User: What is the target?

Advisor: It is a bacterial protein of the pyridoxamine 5'-phosphate oxidase family, possibly a single domain of it.

User: These are the starting sequences.

Target: MAMKMGWLILAVGLLPQPAPSPAAIRSAAFDVMRAARYCTLITVDEDGQPQARIVDPLVSEAEGSIWIATNPLTRKVKEIQNHPRVSLMFFNEKAGEYVALRATARVVTSAAEKAARWKAEWQPFYQEQSRGSDFMLFELRPTRFEVSSPRHQLTNDPKTWRPVILDVK

Binder, a 67-residue minibinder: MTLEEQLLEVIREYKKENPDDTTKTAVIKRAREYVLENGIDMDAFEFTMMYLLETSEELENVPDDLD

Predicted structure:
Amino acid sequence: MAMKMGWLILAVGLLPQPAPSPAAIRSAAFDVMRAARYCTLITVDEDGQPQARIVDPLVSEAEGSIWIATNPLTRKVKEIQNHPRVSLMFFNEKAGEYVALRATARVVTSAAEKAARWKAEWQPFYQEQSRGSDFMLFELRPTRFEVSSPRHQLTNDPKTWRPVILDVK
Amino acid sequence: MTLEEQLLEVIREYKKENPDDTTKTAVIKRAREYVLENGIDMDAFEFTMMYLLETSEELENVPDDLD
């Protein structure tokens, strides 16, 4: 009697956890991206070579997008305009978490949209804020999230080491 | 000389020449001009200035913009 009850309690404790919902994965991914502060933006140049640099993104879960401000004279601008599929890496060493993101970029041309997507941390680079000719804004729409975050209980597959994956649309 | 060291020199010279008018935006504008004049990579400039804004004592008490 007690042995059967003990085994049953133990068996219940060993049941697999339900798979996280797409909404839970997306919410965790945006939380990881916000916590990272900076990210690596990876573009493809005219020779097909991946190029990487650090950027300071505006991350909006509510809008489902990431926004990058940069100067039009940077190499990333020509690279994105010629090849709008980009990758991003958000890494937080202290939390032991990351998001590898695939996204598609578009240039934001509307003055109202540019003003609405302003990040205070960008001010030292842009004396006229979003109104200056030195301010170019890209919207990066996610197409795939690859997430590893122990604090969100999204851990890599123990056999394959693959992160949790969410494809969008 | 590294890009970080070059930009620090630009910052120091700007502060010396503009003791009453030094702001982060003005320093970054001057540093950008230096980078363009010397054919230095603008992606490298953007990162290096981001790093200096976070870490450099030269910018610690510099206001963001003019009143």
């Amino acid at each position: 009697m007690a042995m059967k009850m003990g085994w049953l309690i133990l068996a219940v404790g060993l049941l697999p956890q339900p798979a996280p919902s797409p909404a839970a994965i997306r919410s965790a991914a945006f939380d990881v991206m916000r916590a990272a502060r900076y990210c690596t933006l990876i573009t493809v140049d005219e020779d097909g070579q991946p190029q990487a640099r650090i950027v300071d993104p505006l991350v909006s879960e509510a809008e489902g997008s990431i926004w990058i401000a940069t100067n039009p004279l940077t190499r990333k601008v020509k690279e994105i305009q010629n090849h709008p599929r980009v990758s991003l890496m958000f890494f937080n060493e202290k939390a032991g978490e990351y998001v590898a993101l695939r996204a598609t970029a578009r240039v934001v041309t509307s003055a109202a949209e540019k003003a609405a997507r302003w990040k205070a941390e960008w001010q030292p680079f842009y004396q006229e804020q979003s109104r200056g000719s030195d301010f170019m804004l890209f919207e990066l729409r996610p197409t795939r999230f690859e997430v590893s975050s122990p604090r969100h209980q999204l851990t890599n597959d123990p056999k394959t080491w693959r992160p949790v994956i969410l494809d969008v649309k | 000389m590294t890009l970080e060291e070059q930009l620090l020199e630009v910052i120091r010279e700007y502060k010396k020449e503009n003791p009453d008018d030094t702001t982060k935006t003005a320093v970054i504008k001057r540093a950008r001009e230096y980078v363009l004049e010397n054919g230095i990579d603008m992606d490298a400039f953007e990162f290096t200035m981001m790093y200096l804004l976070e870490t450099s004592e030269e910018l610690e008490n510099v206001p963001d913009d003019l009143d």

Where is the site?

Advisor: The binder's second and third helices face the target's Tyr38, a strand carrying Arg53 and Ile54, the stretch from Thr70 to Lys76, and a patch around Pro124 and Phe125. All structures and outcomes here are computed, not measured.

User: What does F47E in the binder's third helix do?

Advisor: Predicted affinity increases greatly. Phe47 only rests against the target's Ile54, whereas glutamate keeps that contact and hydrogen-bonds to its backbone, probably satisfying an exposed polar group. This becomes the working design.

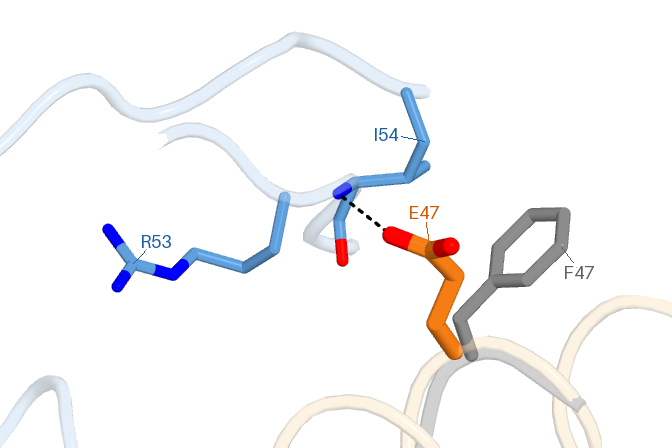
F47E beside Arg53 and Ile54, with the old side chain gray, the new one orange and target residues blue. Only one of the repeated predictions is pictured each time, with dashes for its possible hydrogen bonds; a bond that most other predictions lack is treated as absent in the text.

User: And V62I?

Advisor: It is predicted to be neutral. Neither side chain makes lasting contact with the target from this loop, and Val62 stays.

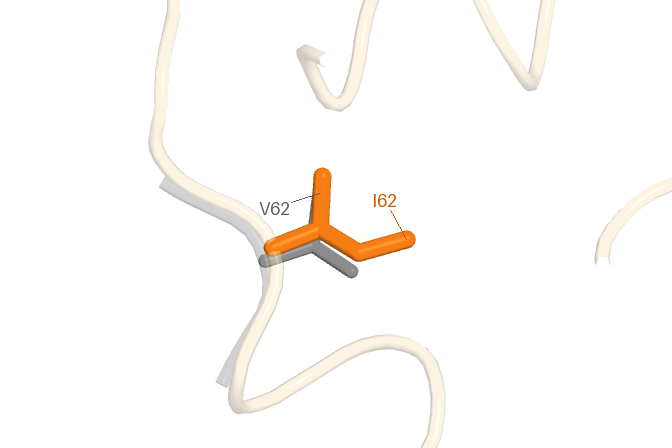
V62I, with no target residue near enough to draw.

User: What about T25Q, I28L and M42V together?

Advisor: They are predicted to destabilize the complex severely. Gln25 adds hydrogen bonds to the target's backbone at Gln123 and Tyr126, and Leu28 keeps isoleucine's contacts. The shorter Val42 loses the target's Asn71 and Leu73. No single change can be blamed, and all are dropped.

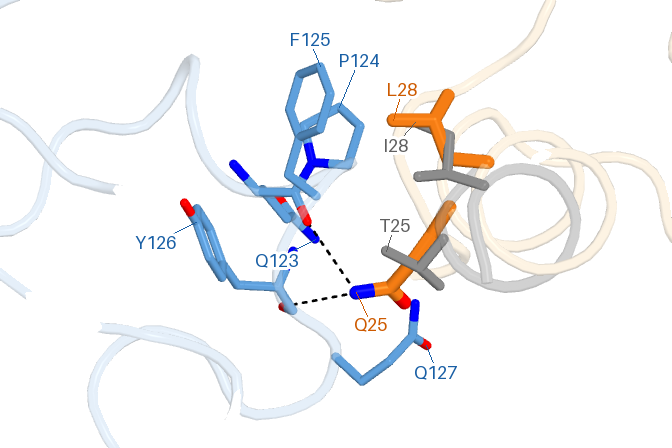
T25Q and I28L with the target's Gln123 through Gln127.

User: How does M50H fare?

Advisor: The predicted effect is negative. Met50 lies among the target's Tyr38, Ile54, Val55, Asp56 and Phe125. Histidine loses Ile54 and Val55, suggesting that a rigid polar ring fits this largely hydrophobic spot less well. Met50 stays.

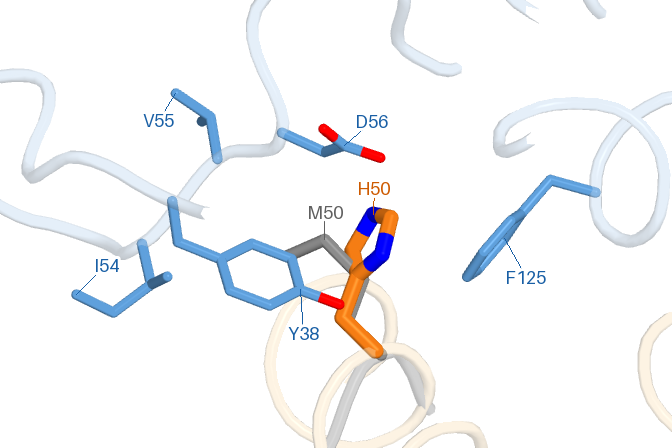
M50H amid the target's Tyr38, Ile54, Val55, Asp56 and Phe125.

User: What if T25Q comes with M42E and D64A?

Advisor: Predicted affinity decreases sharply. Gln25 again adds hydrogen bonds, but Glu42 loses the target's Asn71 and brings charge beside its nonpolar Leu73. Ala64 gives up a marginal contact, and the binder's Arg32 loses its bond to the target's Phe125. The cause is not isolated, and the set is discarded.

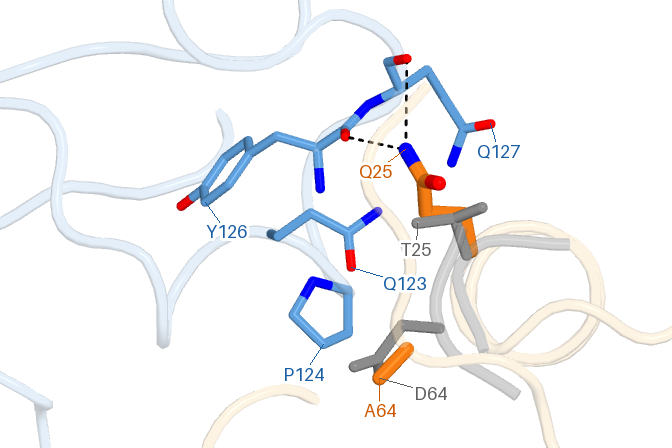
T25Q and D64A near the target's Gln123, Pro124, Tyr126 and Gln127.

User: And K24Y, R32Y and E46L?

Advisor: These are predicted to impair binding greatly, and the binder has no reliable placement. In the working design, Lys24 touches the target's Pro124, Arg32 bonds to its Phe125 backbone, and Glu46 forms hydrogen bonds and a salt bridge. Losing those polar links may explain it. None is kept.

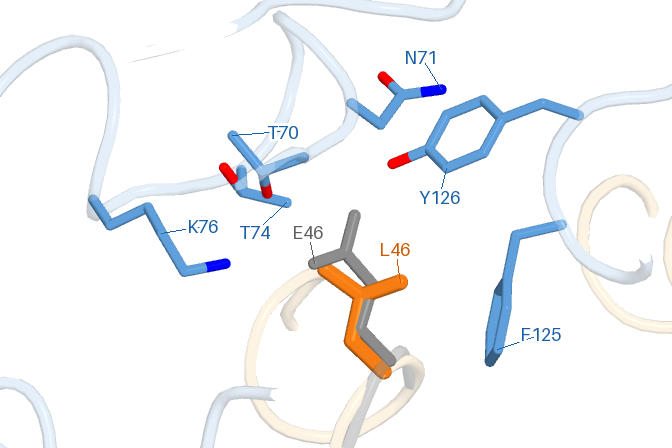
E46L overlaid on the earlier pose, near the target's Thr70, Asn71, Thr74 and Lys76.

User: What does L36I do?

Advisor: Predicted affinity is about unchanged. Leu36 sits against the target's Leu73, which isoleucine only grazes, so that contact seems dispensable. The working design stands.

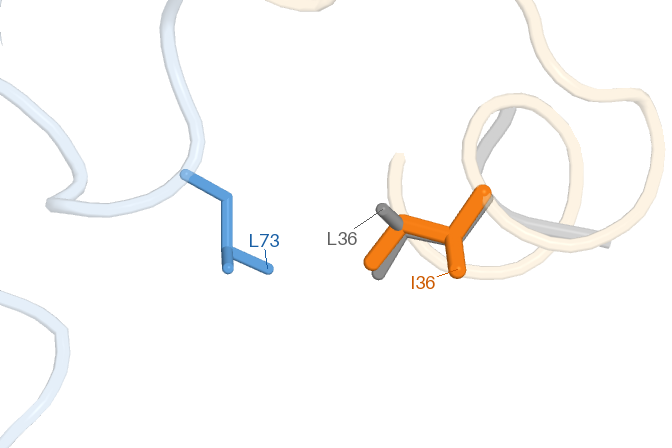
L36I beside the target's Leu73.

User: What about M42Y?

Advisor: It is predicted to be deleterious. Tyrosine keeps methionine's contacts with the target's Asn71, Leu73 and Thr74 and adds a hydrogen bond to Asn71. However, the binder's Leu36 and Met50 each lose a contact, so the bulky ring may disturb the fit. It is not adopted.

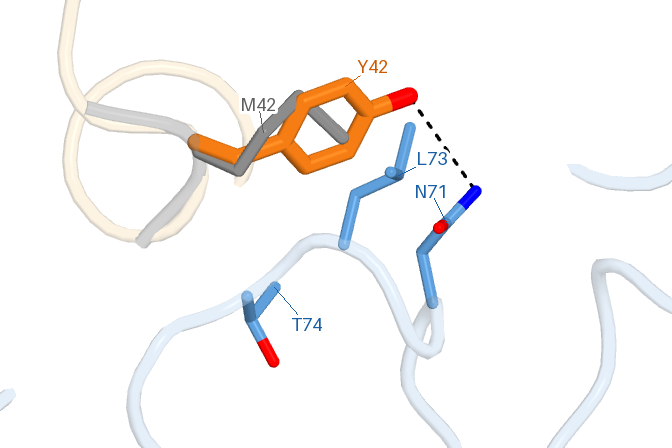
M42Y with the target's Asn71, Leu73 and Thr74.

User: And M42L?

Advisor: The predicted effect is neutral. Leucine loses the target's Asn71 but still covers Leu73 and Thr74, which apparently suffices. The working design is unchanged.

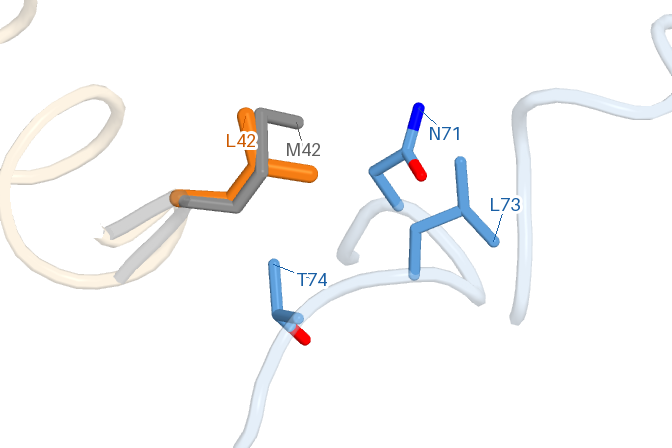
M42L with the target's Asn71, Leu73 and Thr74.

User: What happens with D43K?

Advisor: Predicted affinity decreases steeply, and the binder's position becomes uncertain. Asp43 forms salt bridges with the target's Arg53, Arg75 and Lys76. Lysine would put a positive charge into that positive cluster, so repulsion is the likely cause. Asp43 stays.

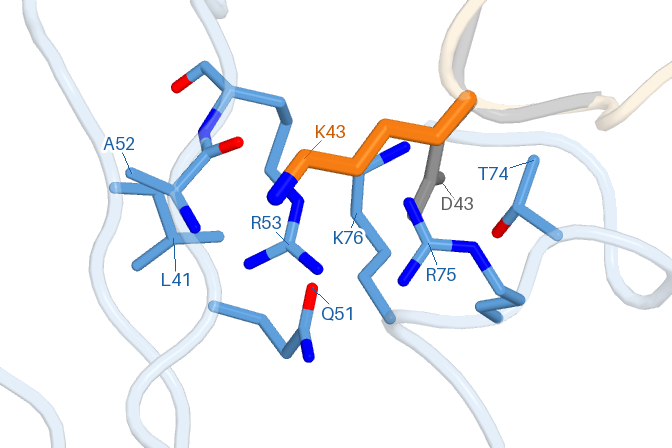
D43K overlaid on the earlier pose, near target residues including Arg53, Arg75 and Lys76.

User: How about L53I, D64E and L66I?

Advisor: Together they are predicted to impair binding. Leu53 touches the target's Pro124 and Phe125, while isoleucine reaches only Phe125. Neither Glu64 nor Ile66 engages the target. The lost proline contact is a plausible but unisolated cause, and the set is dropped.

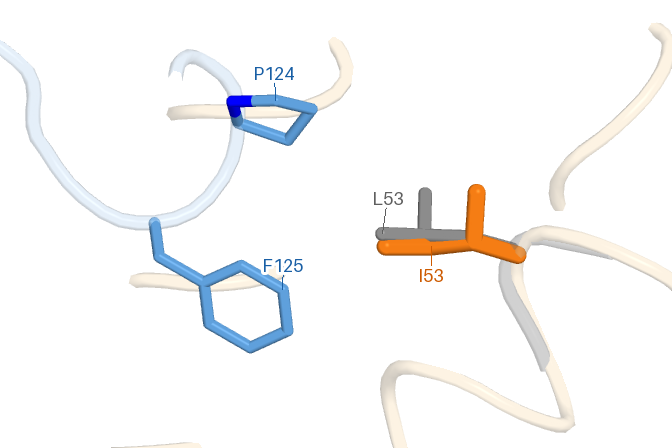
L53I beside the target's Pro124 and Phe125.

User: What does R32L do?

Advisor: The predicted effect is strongly negative. Arg32 hydrogen-bonds to the backbone of the target's Phe125. Leucine cannot, and it loses touch with the target, suggesting a need for a long hydrogen-bond donor. Arg32 stays.

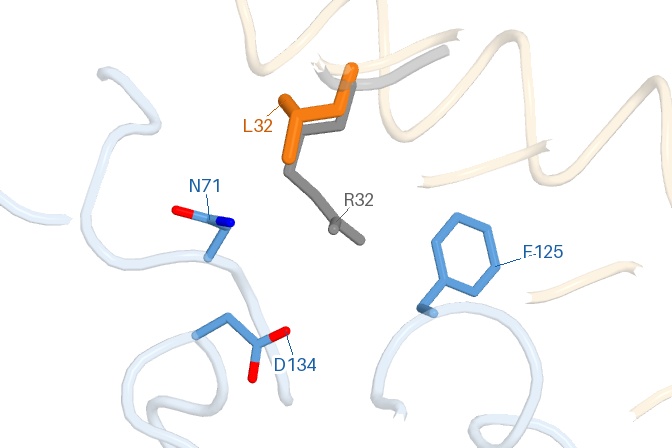
R32L with the target's Asn71, Phe125 and Asp134.

User: And E46M?

Advisor: It is predicted to be highly deleterious, leaving no dependable model of the complex. Glu46 hydrogen-bonds to the target's Thr70 and Asn71 backbone and pairs with its Lys76. Methionine has similar length but no carboxylate, so filling the space seems insufficient. Glu46 stays.

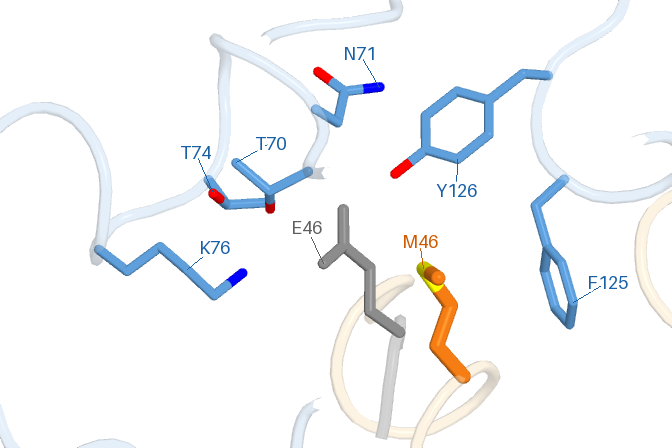
E46M overlaid on the earlier pose, near the target's Thr70, Asn71, Thr74 and Lys76.

User: What about E47N?

Advisor: Predicted affinity hardly moves. Like glutamate, asparagine touches the target's Ile54 and bonds to its backbone, suggesting that the hydrogen bond matters more than the charge. The working design keeps Glu47.

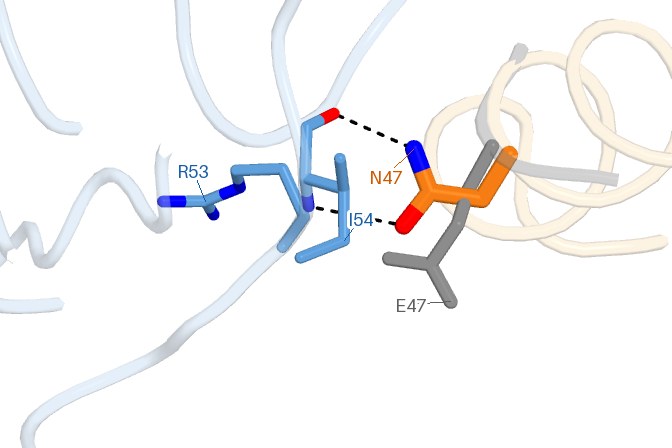
E47N beside the target's Arg53 and Ile54.

User: What if I28V, L36I and M42L are combined?

Advisor: They are predicted to stabilize the complex. Val28 keeps isoleucine's contacts with the target's Pro124 and Phe125, Ile36 leaves its Leu73, and Leu42 gives up its Asn71. These contacts do not explain the gain. L36I and M42L are each predicted to be neutral alone, so I28V or the combination may be responsible. All three enter the working design.

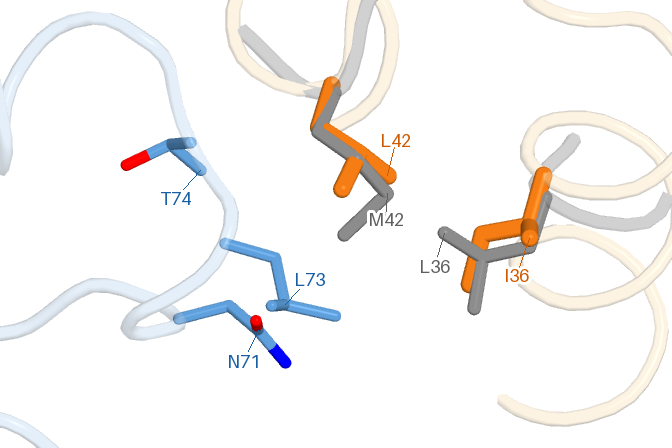
M42L and L36I near the target's Asn71, Leu73 and Thr74.

User: And R32V, F45Q and E46G?

Advisor: Predicted affinity decreases drastically, and the binder cannot be placed reliably. Phe45 only brushes the target's Phe125, but Val32 and Gly46 remove the polar links described earlier, and glycine may also weaken the helix. Their shares cannot be separated, and none is kept.

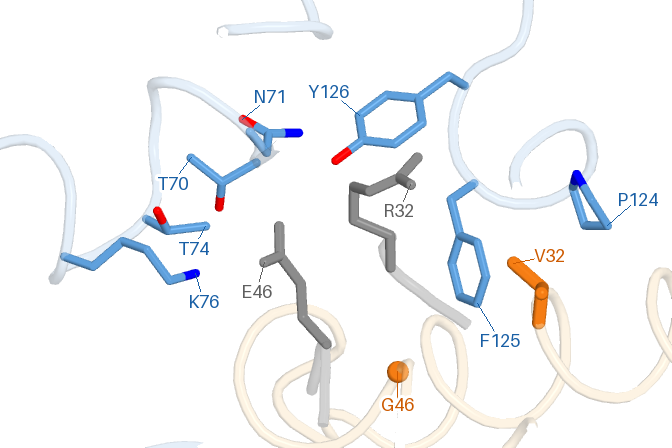
E46G and R32V overlaid near target residues including Thr70, Asn71, Lys76 and Phe125.

User: What does T25L do?

Advisor: It is predicted to improve binding. Like threonine, leucine touches the target's Pro124 and Gln127, and its larger nonpolar surface may cover them better. The binder's Lys24 regains contact with Pro124, and its Lys29 reaches Gln127. The change joins the working design.

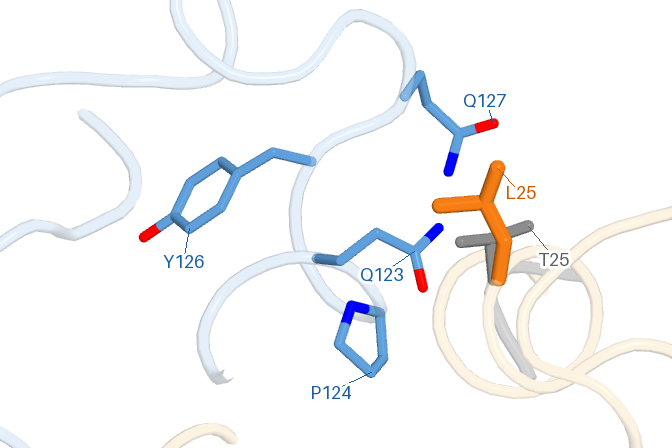
T25L with the target's Gln123, Pro124, Tyr126 and Gln127.

User: Which design is best overall?

Advisor: The one carrying T25L, I28V, L36I, M42L and F47E. Its predicted affinity is far above the start's, and its interface is modelled with confidence.

Final binder: MTLEEQLLEVIREYKKENPDDTTKLAVVKRAREYVIENGIDLDAFEETMMYLLETSEELENVPDDLD

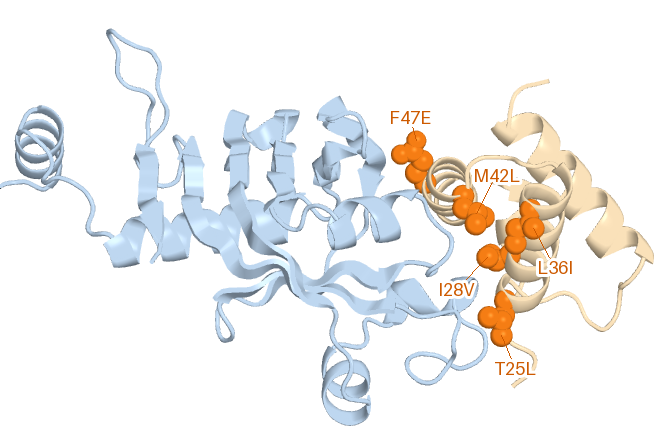
The final complex, with the target pale blue, the binder pale orange and changed side chains as orange spheres.

User: What does this target want from a binder?

Advisor: The predictions favor well-placed polar groups. On the binder, Asp43 faces the target's Arg53, Arg75 and Lys76, and Glu46 engages its Thr70, Asn71 and Lys76. Binder position 47 suits glutamate or asparagine, which bond to the target's Ile54 backbone, while the binder's Arg32 bonds to the Phe125 backbone.

Around these, the predictions favor aliphatic side chains on the binder: Leu25, Val28 and Leu53 against the target's Pro124 patch, leucine or methionine at 42 against its Leu73 and Thr74, and Met50 against its Ile54 and Val55. Binder positions 36 and 62 tolerate isoleucine.

They disfavor a positive charge at binder position 43, nonpolar replacements at 32 or 46, phenylalanine at 47, tyrosine at 42 and histidine at 50. An extra hydrogen bond alone does not guarantee better predicted binding.